Scientist: The target is archaeal ribonuclease P protein component 4, or possibly one domain of it: MSKKRKRRIAKNRIRILFEEAKKAALADELERADRYVELARKIGMKHNVSLPSKYKRRFCKNCYSYLHPGRSCRVRLKDGILVSRCSGCGTINRYGYEDDEKNNQR

The starting design is an 89-residue minibinder: DDFDFEDYEYNKKNIKRIAKFVSKKAIKKAKKKKKKKYYDYYDDEDDYDEEDIEYDLENLIYAAFPKLSKKEKKEAIKQAKEAIKELLQ

In silico complex, binder last:
Amino acid sequence: MSKKRKRRIAKNRIRILFEEAKKAALADELERADRYVELARKIGMKHNVSLPSKYKRRFCKNCYSYLHPGRSCRVRLKDGILVSRCSGCGTINRYGYEDDEKNNQR
Amino acid sequence: DDFDFEDYEYNKKNIKRIAKFVSKKAIKKAKKKKKKKYYDYYDDEDDYDEEDIEYDLENLIYAAFPKLSKKEKKEAIKQAKEAIKELLQ
């Protein structure tokens, strides 16, 4: 199997894992949601596939907990920027609704 | 309380503001995707489907109307989704 095909399969697995993480969080199964995030990150590292920024926004930049408003984080909106405070570690995660890769950099 | 900020009044005007905000993002992502068809290779960064819309709406509604009940938040999300569909037709 070529590297190109392996990377494509990995990207599709990552997409599915974030869909499953959302389903788990909506069912109040936050530990399962965290496990899906962990697996998606491991797959990305194994195949040198960077996680798309739209998925990086869905977990805490510090503790990698899945961010579900009202359960694992408290969210607010300030001047068009989503401010998400992780309930587990207290980290403030900020996301603009523009295409801004810097939201997840460290 | 350092994390607190101003609550939005729960009304149709602010629901429509949220819907317009998400609609603009969807249109912007669609334009970027068209520009990339020359490469054929898909980049997930430009994909913005119904699942992505729902994730953004959930966060925005929870942020804008924190005092609504869980059931009222689900209704607000439904109203915002309907408004988005009208804006994107």

How does it sit on the target?

Colleague: All structures and outcomes here are computed predictions, untested by experiment. The binder's second helix makes most of the contacts. At one end, its E51, D52 and E54 form salt bridges with a basic patch of target K22, K54 and R58. Further along, binder E58, N59 and Y62 gather around target P69, while binder A63 rests against the target strand from V75 to L77. F21, on the binder's first helix, meets target Y97.

Scientist: What is the predicted consequence of the binder mutation F21L for target engagement?

Colleague: Probably stronger engagement. Leucine lies against target Y97, as phenylalanine did. Binder D56 gains a hydrogen bond to that tyrosine and binder F5 reaches target K78, though binder E51 loses its packing against target K22. The smaller side chain may let Y97 settle more comfortably. F21L enters the parent sequence.

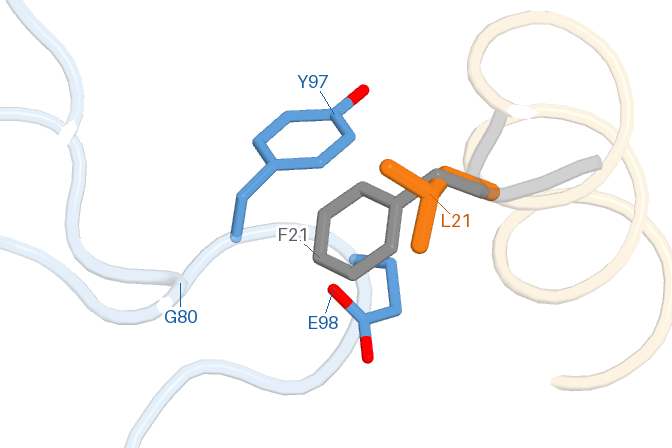
F21L near target Y97 and E98, with the old side chain gray, the new one orange and target residues blue. These views use one predicted model apiece and draw its polar contacts as dashes; some don't hold up in repeat predictions, and the text doesn't count them.

Scientist: Should Y41D be avoided?

Colleague: Not necessarily; it's predicted to be neutral. The loop tyrosine only grazes target K4. Aspartate brings a backbone hydrogen bond to target K11, while binder F5 loses target K78, so the changes may cancel. The parent sequence keeps Y41.

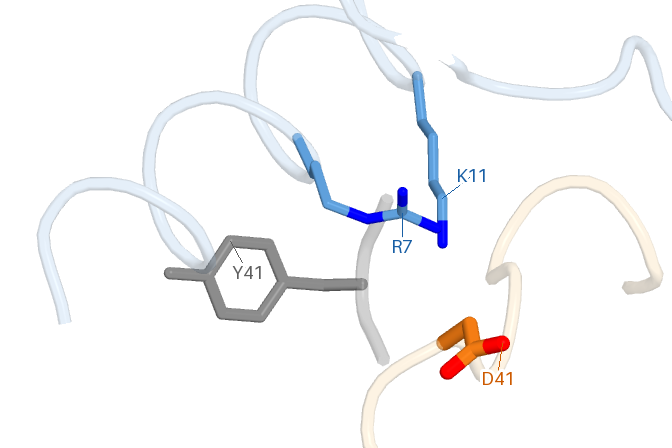
Y41D near target R7 and K11, with the old binder overlaid on the new pose.

Scientist: Pick the word for the A63S variant's predicted binding: stronger or weaker?

Colleague: Much weaker. Alanine fits against target V75, R76 and L77, but with serine the binder cannot be placed reliably, so there are no new contacts to compare. A hydroxyl may be costly to bury in this snug, largely nonpolar spot. Alanine stays.

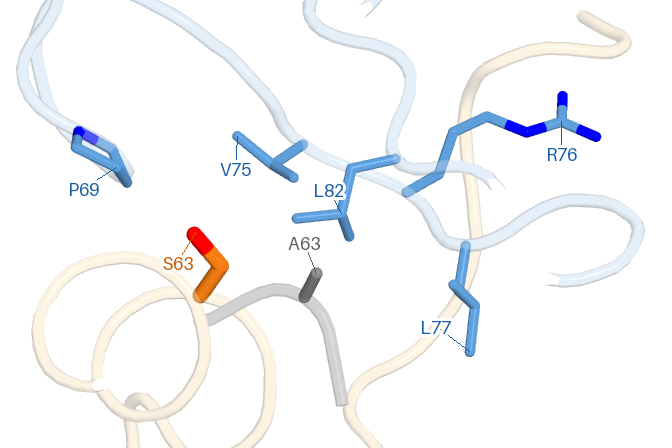
A63S with target P69, V75, R76, L77 and L82.

Scientist: Would the binder bind better or worse after L21Q and E51R together?

Colleague: Neither; modelled binding is similar. Glutamine only brushes target Y97 and E98, and binder D56 loses its hydrogen bond to Y97. At position 51, arginine gives up the salt bridges to target K22 and R58 and sits near the like charge of R15, but pairs with target E19. That new partner may offset the losses. Neither mutation is kept.

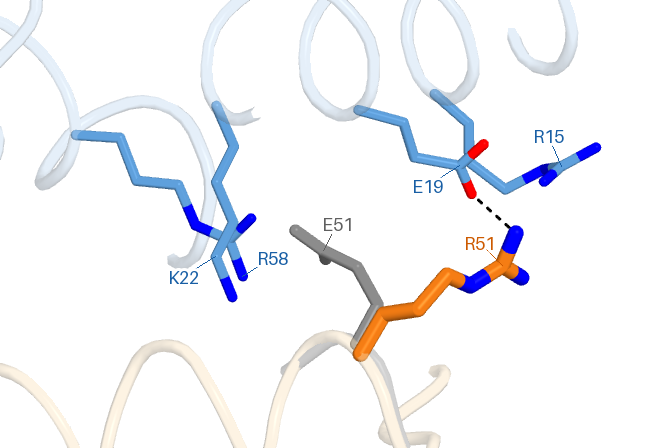
E51R among target R15, E19, K22 and R58.

Scientist: Predict what N59S does to target engagement.

Colleague: It probably weakens it. Asparagine presses against target P69 and L82, whereas serine scarcely reaches those residues or V75. The binder shifts, and its Y8 loses contact with target L77. Serine may be too small to fill the space, so the parent sequence is unchanged.

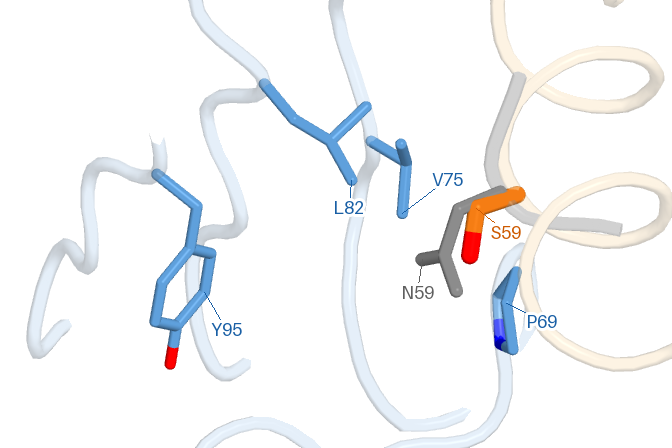
N59S with target P69, V75, L82 and Y95.

Scientist: Should the combination of K25R and Y42F be avoided?

Colleague: Not necessarily; it's computed to be neutral. On the first helix, arginine behaves like lysine, lying against target Y97 and near the positive R57. In the loop, tyrosine's packing against target K4 and R8 and its backbone hydrogen bond to K11 give way to a faint touch on K11. Those contacts seem to add little. The pair is not carried forward.

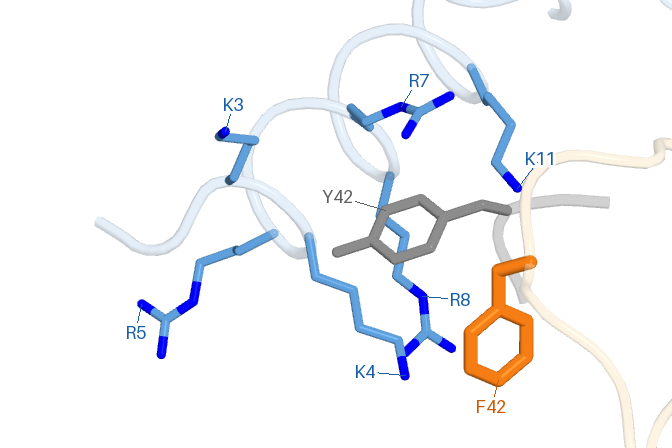
Y42F with target residues including K4, R8 and K11.

Scientist: Stronger or weaker for the trial with Y48R and L60F?

Colleague: Far weaker, by prediction. Loop position 48 has no lasting target contact either way. On the second helix, phenylalanine keeps leucine's contact with target Y97 and adds L77, but the binder moves. Binder D56 gains a salt bridge to target R57, while binder E51 and D52 lose theirs to target K22 and K54, respectively. The bulkier ring may push the helix out of position, though the added positive charge could also matter. Both are dropped.

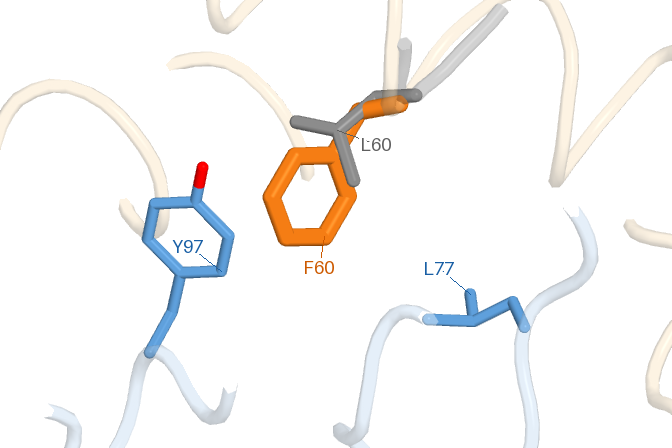
L60F beside target L77 and Y97.

Scientist: Would the binder bind better or worse after E58L?

Colleague: Better, in the model. Glutamate only skims target L26, H68 and P69, whereas leucine settles against P69. Binder E51 and Y55 also gain packing against target K22. A nonpolar side chain plausibly suits the proline ring better than a charged one. E58L joins the parent sequence.

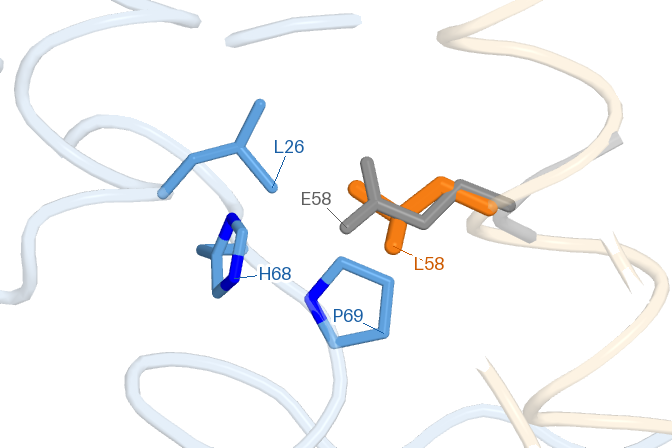
E58L with target L26, H68 and P69.

Scientist: What do you predict for engagement with N59R?

Colleague: Probably weaker engagement. Arginine keeps contact with target L82 and trades P69 for Y95, but brings its charge close to target R57. Binder E51's backbone hydrogen bond to target K22 goes, as does binder Y55's packing there. Both repulsion and length could be responsible. The mutation is left out.

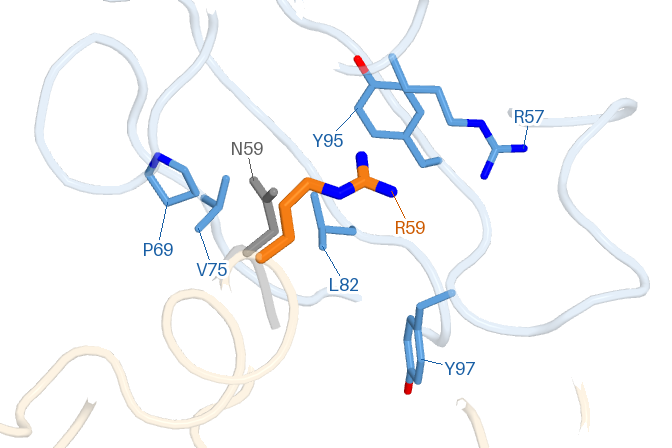
N59R with target residues including R57, P69, L82 and Y95.

Scientist: Should E54K be avoided?

Colleague: Yes, predicted binding drops. Glutamate on the second helix forms a salt bridge with target K22, while lysine finds no stable partner. Binder E51 also loses its packing against target E19 and its backbone hydrogen bond to K22. The charge pair likely helps hold this end of the helix, and E54 stays.

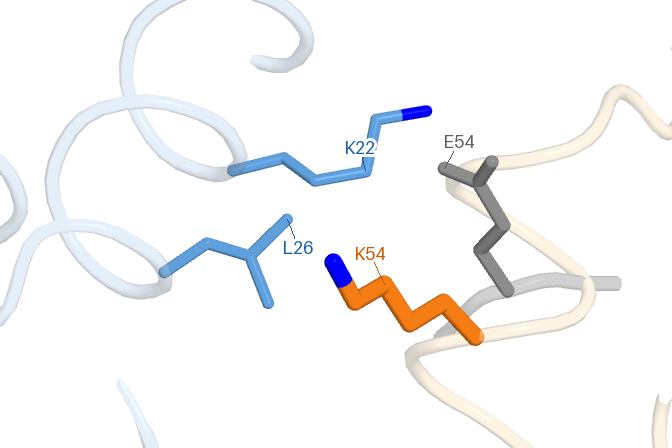
E54K near target K22 and L26.

Scientist: Which word fits the D44E variant's binding, stronger or weaker?

Colleague: Neither; it's expected to be about equal. Both acids make only glancing contact with target K11 and K54 from the loop, and binder Y42 loses its packing against target R8. With the charge preserved, the extra length seems to offer nothing. The parent sequence keeps D44.

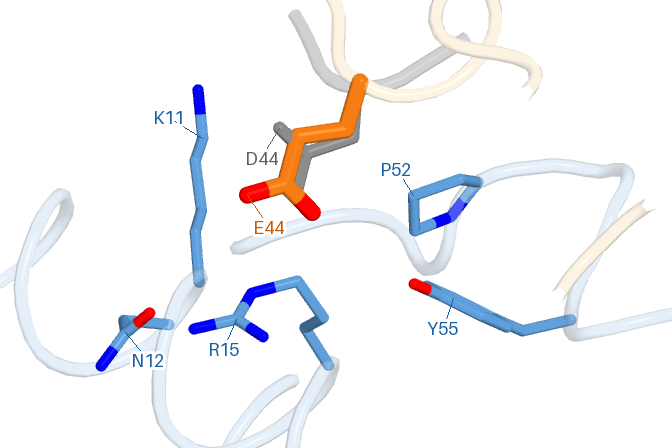
D44E with target residues including K11, R15 and P52.

Scientist: Would binding be better or worse after L58M?

Colleague: Worse, according to the prediction. Methionine keeps contact with target P69 and adds H68, but binder Y55 no longer rests against target K22. Being nonpolar is apparently not enough here, and leucine's compact, branched shape may seat the helix better than a flexible chain does. Leucine is retained.

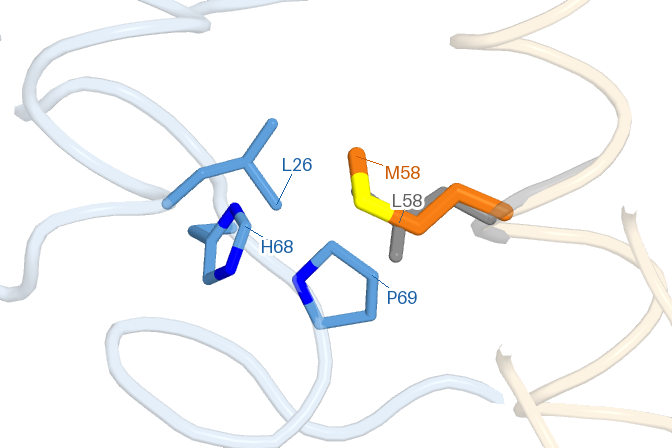
L58M with target L26, H68 and P69.

Scientist: Predict the consequence of N59T together with Y62N.

Colleague: Probably stronger engagement. Threonine keeps target L82 and exchanges P69 for V75, nonpolar neighbours that may suit its methyl group. At position 62, tyrosine lay against target P69 and G70; asparagine stays against P69 and hydrogen bonds to its backbone. Binder K25 gains a hydrogen bond to the backbone of target Y97, and binder K28 a salt bridge with target E98, though binder A63 loses target L77. This trial cannot divide the credit, and both mutations enter the parent sequence.

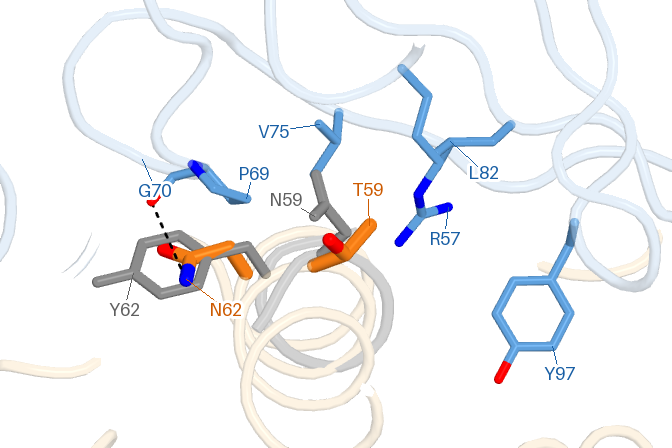
N59T and Y62N with target residues including P69, G70, V75 and L82.

Scientist: Is Y42I one to avoid?

Colleague: Not necessarily; the modelled effect is neutral. Tyrosine leans on target K4, while isoleucine has no persistent contact. Binder E45 and N62 pick up packing against target S53 and G70, respectively. This loop side chain again looks dispensable, and the parent sequence stays as it is.

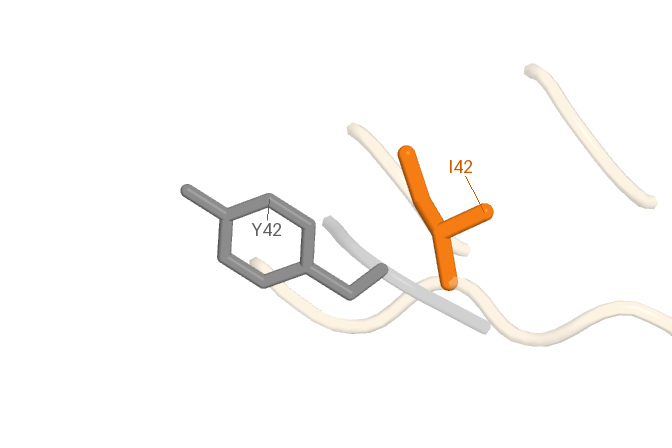
Y42I, with the old binder overlaid on the new pose and no target residue near enough to draw.

Scientist: Stronger or weaker binding for V22M?

Colleague: Much weaker, as computed. Either side chain on the first helix only grazes target Y97. Binder K25 and E45 lose their hydrogen bonds to the backbone of target Y97 and S53, respectively. Position 22's own contacts don't explain so large a drop; methionine might disturb how the binder's helices fit together. Valine stays.

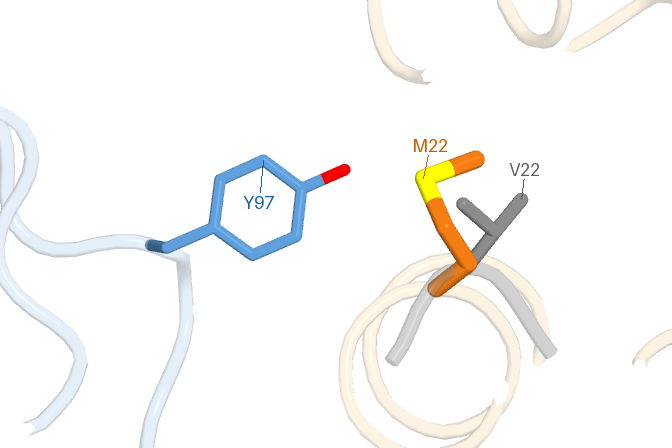
V22M near target Y97.

Scientist: Would the binder bind better or worse with Y42D and E51K?

Colleague: Far worse, the model suggests. Aspartate replaces tyrosine's packing against target K4 with light touches on K4, R8 and K11. Lysine at 51 still lies against target E19, but loses the salt bridges to K22 and R58 and the backbone hydrogen bond to K22. Binder N62 also loses its hydrogen bond to target P69. Unlike arginine earlier, lysine forms no replacement salt bridge, which may explain the difference, although neither mutation is isolated. Both are discarded.

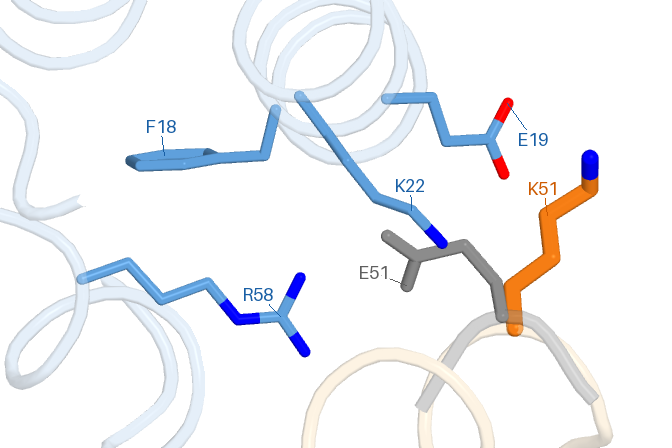
E51K among target F18, E19, K22 and R58.

Scientist: Which design is best overall?

Colleague: The one carrying F21L, E58L, N59T and Y62N, predicted to be far better than the start: DDFDFEDYEYNKKNIKRIAKLVSKKAIKKAKKKKKKKYYDYYDDEDDYDEEDIEYDLLTLINAAFPKLSKKEKKEAIKQAKEAIKELLQ

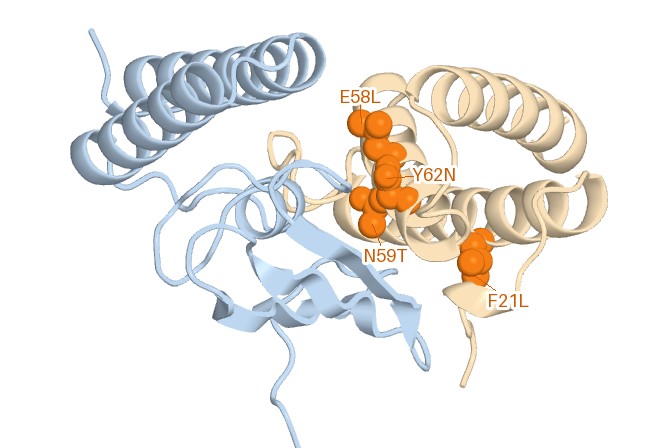
The final complex, with the target pale blue, the binder pale orange and side chains that differ from the start as orange spheres.

Scientist: What does this target want from a binder?

Colleague: The predictions favor a helix with an acidic end, where binder E51, D52 and E54 meet the patch of target K22, K54 and R58, and binder Y55 hydrogen bonds to the backbone of target L67. Beyond that, they favor compact side chains facing the target's P69 loop and nearby strands: leucine at 58, alanine at 63, and threonine at 59 paired with asparagine at 62. On the first helix, they prefer leucine to phenylalanine at 21, with nearby lysines meeting target E98 and D100.

They disfavor serine at 63, serine or arginine at 59, methionine at 22 or 58, lysine at 54, and the pairs Y48R with L60F and Y42D with E51K. Binder loop positions 41, 42 and 44 tolerate the single mutations tried, with no predicted gain.